The site on Sm protein B from Microsporidia poses a mixed chemical problem. Its β-strands carry leucines and valines close to charged side chains, so a binder has to cover greasy surface without stranding polar groups away from water.

Target sequence: MGSNLTKYIDYRVKVRMRDGRWMEGTMLAVDEDVNVVLDDCEEFRKAKRSRESRRRVLGLVVVRGDFVVDVEIVSKPDS

Starting antibody Fv: VH: QVQLVQSGAEVKKPGASVKVSCKASGYTFTDYIIHWVRQAPGQGLEWMGRINPENGVTKYAPRLQDRVTMTRDTSTSTVYMELSSLRSEDTAVYYCARAEFTSFEYWGQGTTVTVSS VL: DVVMTQSPLSLPVTLGQPASISCKSSQSRSLFLLDLYLNWFQQRPGQSPRRLIYETSKRASGVPDRFSGSGSGTDFTLKISRVEAEDVGVYYCMQLVQALFTFGQGTRLEIK

Predicted starting complex, target first:
Amino acid sequence: MGSNLTKYIDYRVKVRMRDGRWMEGTMLAVDEDVNVVLDDCEEFRKAKRSRESRRRVLGLVVVRGDFVVDVEIVSKPDS
Amino acid sequence: QVQLVQSGAEVKKPGASVKVSCKASGYTFTDYIIHWVRQAPGQGLEWMGRINPENGVTKYAPRLQDRVTMTRDTSTSTVYMELSSLRSEDTAVYYCARAEFTSFEYWGQGTTVTVSS
Amino acid sequence: DVVMTQSPLSLPVTLGQPASISCKSSQSRSLFLLDLYLNWFQQRPGQSPRRLIYETSKRASGVPDRFSGSGSGTDFTLKISRVEAEDVGVYYCMQLVQALFTFGQGTRLEIK
């Protein structure tokens, strides 16, 4: 129950947030409130007058669970 | 309540391997990542790596990656840390610890490994 | 690559007096939320480490309120408002950085 996301520690994930941004990064930690630590994090947001998203490299980021809509698995850890 | 109980002390020769166990109880074993941390005599704490007991995925400290292997047995709620090609510098107390988000809330009692020529 | 540097490495303190331990991260990509990664552990003589502070300033269960943590960015501090005899031991900061957990070198607190 509270550890559904723990099995994806070290996986690349996509985190959608309530303000319409999303982030993709390597999940280093997650707690039961879905506070998430992402490494090599890239932030994406919808451009105001374009259907293309804007990308910004952030590095190491914590996303507070209050702002998380969902977490999607992108890829397994590199071997 | 939550307990991490480690195997007993080991004495090894250089070049040998050692395998330390950490048995978890008091919680759902596969819900939490287990980390290994060591401490040489009179020295500080060194993070060695972690294992996800749900799926066996590991991450190792780069300094040790060629020599360390972590495994688990879900049927016994036990994780293992094996260190090969032992050197005198590997003499240390080895701890397992249960992850809590970005921290370690529960620690095992430690396992002393002595590598002597 | 990332180093956690503690100071002082040895801290003799008179009973009842305050103590302060500094921890600095070499991580130059300091983000506002890095304080969620900073921990303090206490190791009493002959014992396993014990969690004192997590997320920079939150006290772990059972930790007396004379212990407090603070800091942001790359600079963090552990304070003990009034040192007691039971506080003797080594204190370590730790941070999750670049998929690695990195400990400071430790600060040995002694009663003088």

Every structure and binding effect here comes from computer prediction, not measurement. Numbering is sequential along each chain; antibody residues are marked VH or VL, and all others belong to the target.

## Round 1: VL L33N

VL L33N scores above the starting design and becomes the template, the design that further substitutions build on. The leucine only rests against target Val62, whereas asparagine keeps that contact and hydrogen-bonds to its backbone, which plausibly explains the gain. VL Phe32 also picks up Leu58 and Val61, while VL Ala99 leaves Leu28.

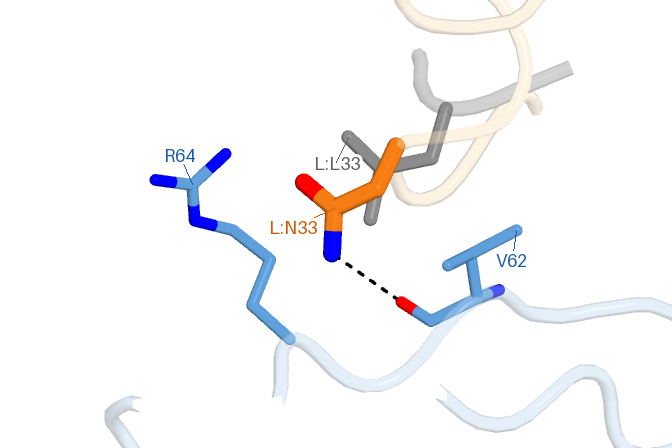
VL L33N, with the old side chain gray, the new one orange, and target Val62 and Arg64 blue. Only one of the repeated predictions is pictured each time, with dashes for its possible hydrogen bonds; the text goes by what most predictions agree on, which may be fewer bonds.

## Round 2: VL L34A + L96Y

VL L34A + L96Y scores far below the template. Beforehand, VL Leu34 covers target Leu60 and Val62, and VL Leu96 grazes Val37 and Leu60. The variant has no reliable modelled placement, so lost packing from alanine and crowding from tyrosine are only possibilities.

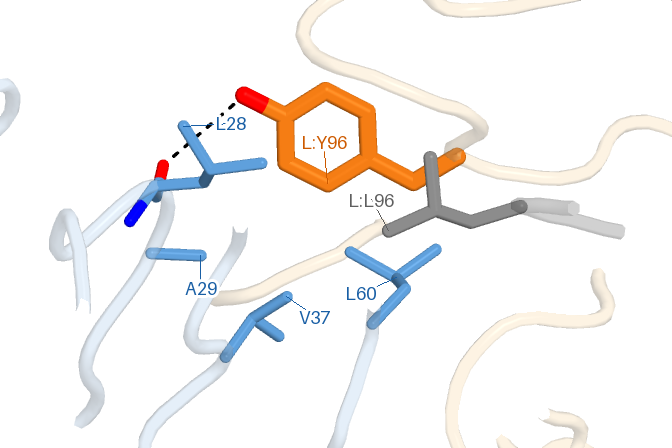
VL L96Y beside target Leu28, Ala29, Val37 and Leu60.

## Round 3: VH N52R + V57R

With VH N52R + V57R, the Fv is predicted to bind far worse. In the template, VH Asn52 brushes target Ile9 and VH Val57 lies against Asp10 and Pro77. Two long cations may be too much here despite the nearby acid, but no dependable complex emerges to check this.

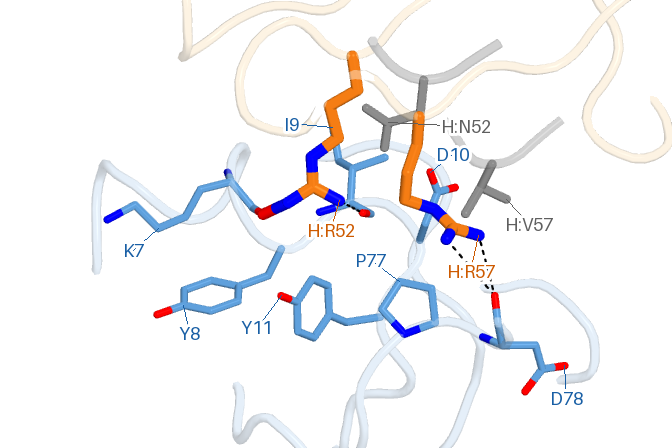
VH N52R + V57R near target Ile9, Asp10 and Pro77.

## Round 4: VH R50H + VL L96T

VH R50H + VL L96T is predicted to destabilize the complex severely. It removes the arginine that forms a salt bridge with target Asp10 and a leucine lightly touching Val37 and Leu60. Histidine, shorter and mostly neutral, is probably a poor stand-in, though the new geometry is uncertain and neither substitution is isolated.

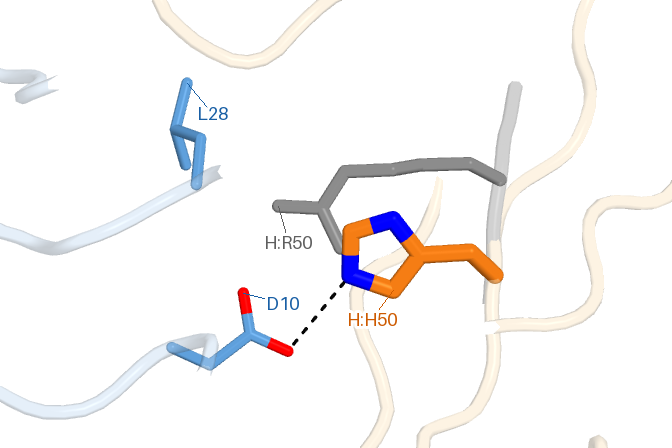
VH R50H with target Asp10 and Leu28.

## Round 5: VH R50S

VH R50S scores below the template. The salt bridge to target Asp10 disappears, and serine finds no lasting partner. A new hydrogen bond from VH Asp31 to target Asn4 apparently cannot make up for the lost charge pair.

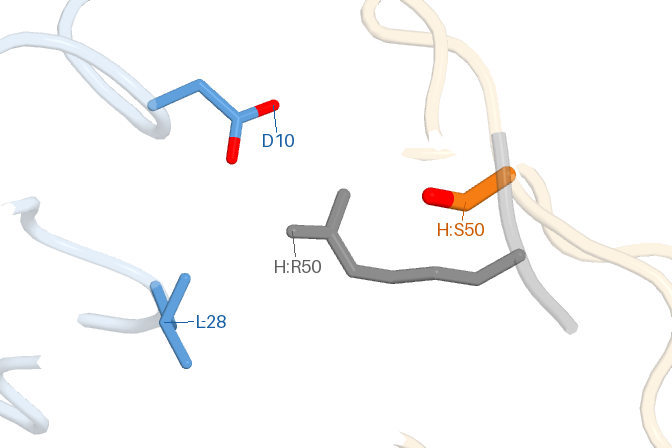
VH R50S with target Asp10 and Leu28.

## Round 6: VL S30Y

VL S30Y is predicted to bind worse. Serine only skims target Leu60, while the tyrosine residue makes a main-chain hydrogen bond with it, and VL Ala99 regains Leu28. These added contacts do not explain the decline.

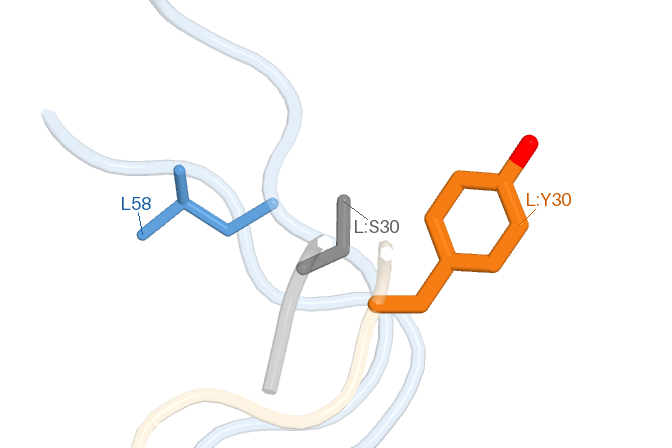
VL S30Y near target Leu58.

## Round 7: VH N55G + F101S

VH N55G + F101S scores far below the template, with no trustworthy binding arrangement. VH Asn55 has no persistent contact to lose, but VH Phe101 in CDR-H3 sits against target Ala29, Val30, Asp31, Asn35 and Val37. Losing that ring is the likelier cause, although glycine could also loosen CDR-H2.

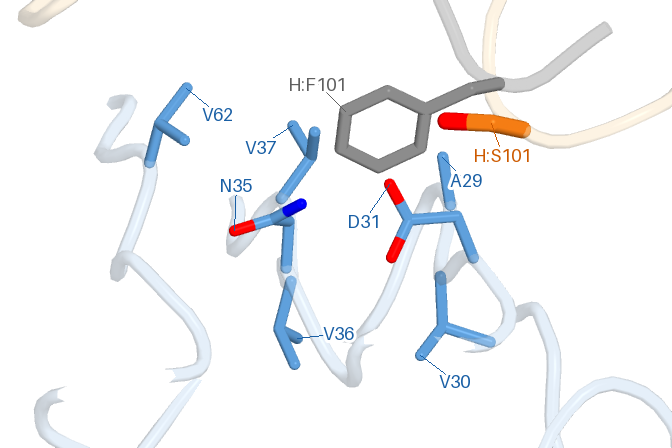
VH F101S amid target Ala29, Val30, Asp31, Asn35 and Val37.

## Round 8: VH F101L

On its own, VH F101L is predicted to destabilize the complex greatly. The phenylalanine's contacts, from target Ala29 to Val37, give way to an unresolved placement. Since leucine is also hydrophobic, this patch seems to need the size and flat shape of the ring.

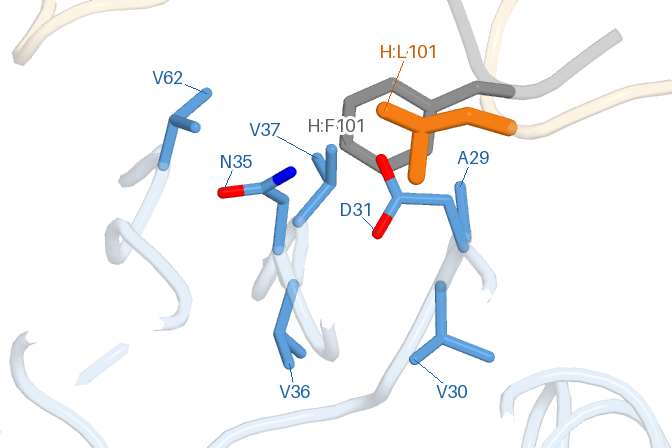
VH F101L amid target Ala29, Val30, Asp31, Asn35 and Val37.

## Round 9: VL Y37V

VL Y37V scores about level with the template, which remains the round 1 design. Tyrosine leans on target Val62, whereas valine only just reaches Val37 and Val62, and VL Ala99 recovers Leu28. This ring appears dispensable in this background.

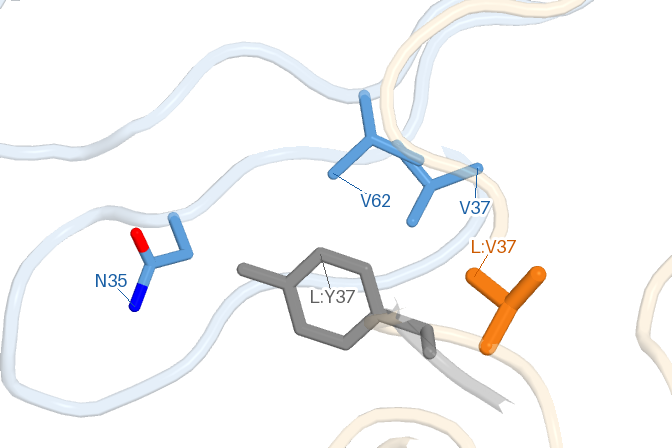
VL Y37V beside target Asn35, Val37 and Val62.

## Round 10: VH T102L + VL F32S

VH T102L + VL F32S is predicted to bind better, and both substitutions enter the template. VH Leu102 settles onto target Val37, which threonine hardly reaches. VL Ser32 gives up the phenylalanine's contact with Leu58 but keeps Val61 and the main-chain hydrogen bond with Val62. Better hydrophobic cover of Val37 is a reasonable explanation, but the two effects cannot be separated.

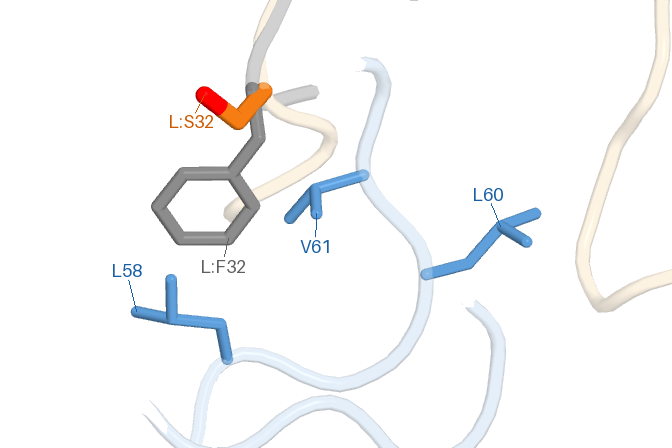
VL F32S with target Leu58, Leu60 and Val61.

## Round 11: VH L102W + VL L34F

VH L102W + VL L34F scores far below the new template. There, VH Leu102 meets target Val37, and VL Leu34 meets Leu60 and Val62. Larger aromatics may overfill one or both spots, though the variant cannot be positioned with confidence.

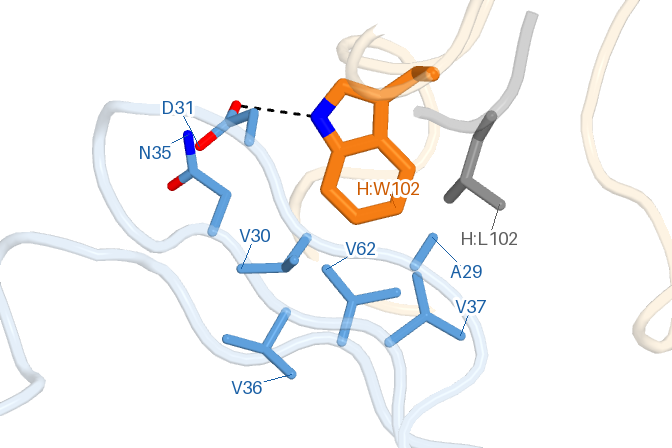
VH L102W near target Ala29, Asn35, Val37 and Val62.

## Round 12: VL L36F + Y37N

Predicted binding is worse with VL L36F + Y37N. VL Leu36 lies along target Arg64, while its replacement only grazes Val62. VL Tyr37 touches Val62 and now hydrogen-bonds to Arg64, and asparagine does neither. VL Ser32 also loses Val61 and its Val62 hydrogen bond, and VH Val57 leaves Asp10. New bonds from VH Asn52 and VH Asn55 to the helix backbone around Lys7 seem insufficient compensation.

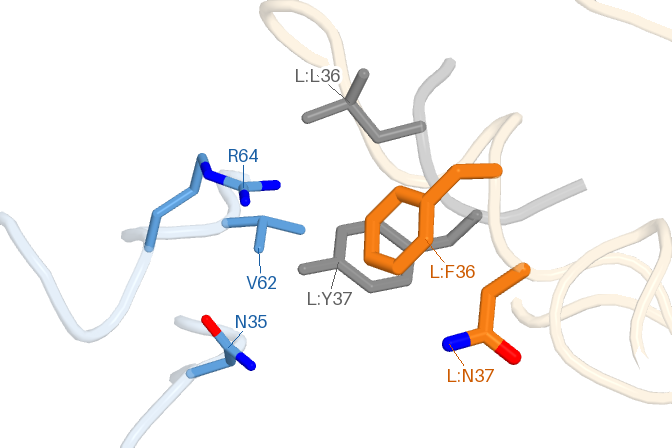
VL L36F + Y37N with target Asn35, Val62 and Arg64.

## Round 13: VH I33W + VL L36Y

A large destabilization is predicted for VH I33W + VL L36Y. Tryptophan keeps the isoleucine's contact with target Ile9 and adds a hydrogen bond to the Thr6 backbone, but VL Tyr36 loses the leucine's hold on Arg64. VH makes further new contacts, although VH Val57 leaves Asp10. Meanwhile VL Asn33 loses its Val62 hydrogen bond and VL Leu96 leaves Leu60, suggesting that the Fv shifts at the expense of VL.

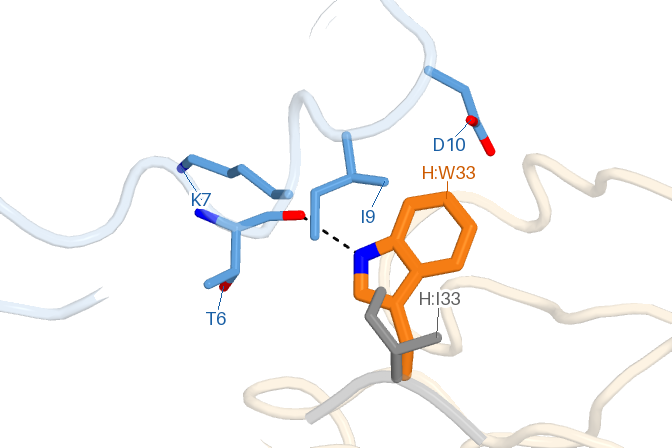
VH I33W near target Thr6, Lys7, Ile9 and Asp10, with the old binder laid onto the new pose.

## Round 14: VL L36E

VL L36E scores about the same as the template and is not kept. Packing against target Arg64 becomes a salt bridge, but VL Tyr37 loses its hydrogen bond to that arginine. The exchange, along with the cost of desolvating charges, may leave no net benefit.

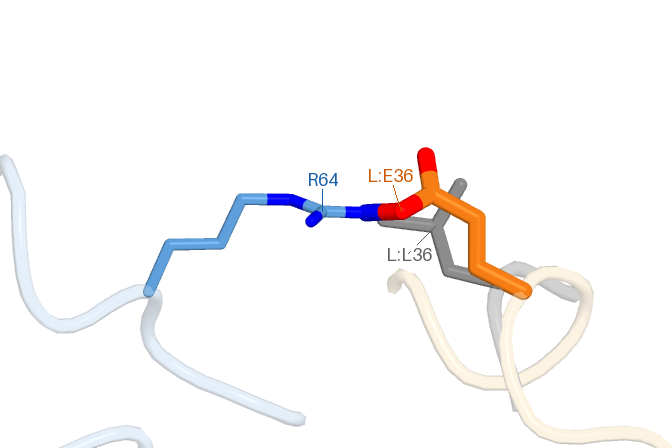
VL L36E beside target Arg64.

## Round 15: VL R29D + L36E

VL R29D + L36E is predicted to stabilize the complex and is kept. Glutamate again replaces packing with a salt bridge to target Arg64, this time with the VL Tyr37 hydrogen bond intact, while VL Ser32 loses Val61. Comparison with round 14 points to VL R29D contributing, at least alongside the glutamate. Neither residue at VL position 29 holds a steady target contact, so the effect may involve loop shape or longer-range electrostatics.

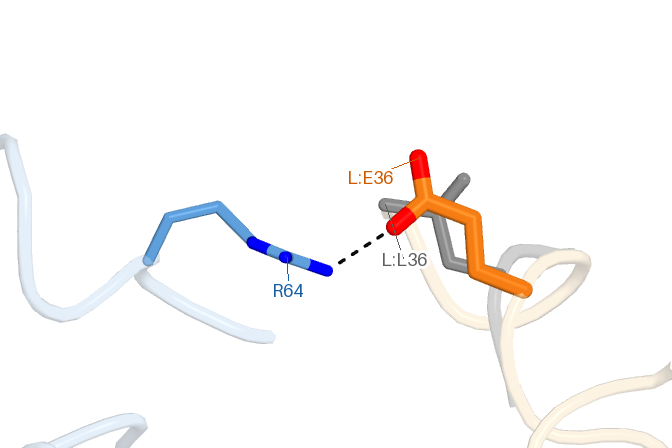
VL L36E, from the paired substitution, beside target Arg64.

## What the target wants

The round 15 design is the best overall and scores far above the start, carrying VH T102L and VL R29D + F32S + L33N + L36E.

Final Fv: VH: QVQLVQSGAEVKKPGASVKVSCKASGYTFTDYIIHWVRQAPGQGLEWMGRINPENGVTKYAPRLQDRVTMTRDTSTSTVYMELSSLRSEDTAVYYCARAEFLSFEYWGQGTTVTVSS VL: DVVMTQSPLSLPVTLGQPASISCKSSQSDSLSNLDEYLNWFQQRPGQSPRRLIYETSKRASGVPDRFSGSGSGTDFTLKISRVEAEDVGVYYCMQLVQALFTFGQGTRLEIK

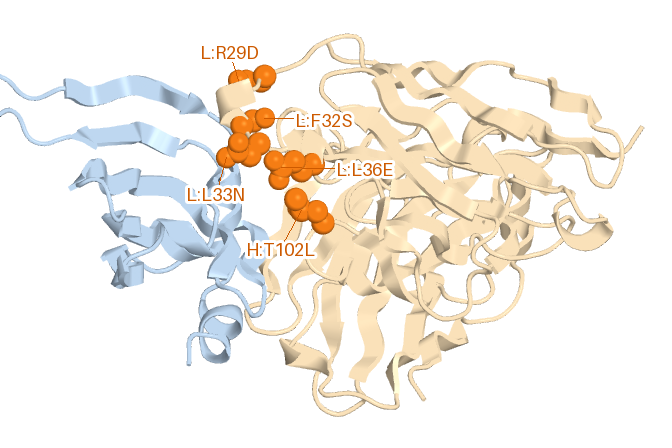
The whole final complex, with the target pale blue, the binder pale orange and side chains that differ from the start as orange spheres.

On VH, the predictions favor phenylalanine at 101 over the patch around target Ala29 and Val37, leucine beside it at 102, and arginine at 50 to pair with Asp10. VH Ile33, VH Asn52, VH Asn55 and VH Val57 add compact packing and hydrogen bonds around Ile9 and Asp10.

On VL, they favor a CDR-L1 that bonds to the Val62 backbone through VL Asn33 and the main chain of VL Ser32, with VL Leu34 and VL Leu96 covering Leu60. VL Glu36 and VL Tyr37 engage Arg64, though the glutamate comes out ahead only in company with VL Asp29.

The predictions disfavor shrinking VH Phe101 or removing the charge of VH Arg50. Every variant that introduces an aromatic ring or extra arginines also scores lower, although most are paired substitutions. A new hydrogen bond or salt bridge is best judged together with what the rest of the interface gives up.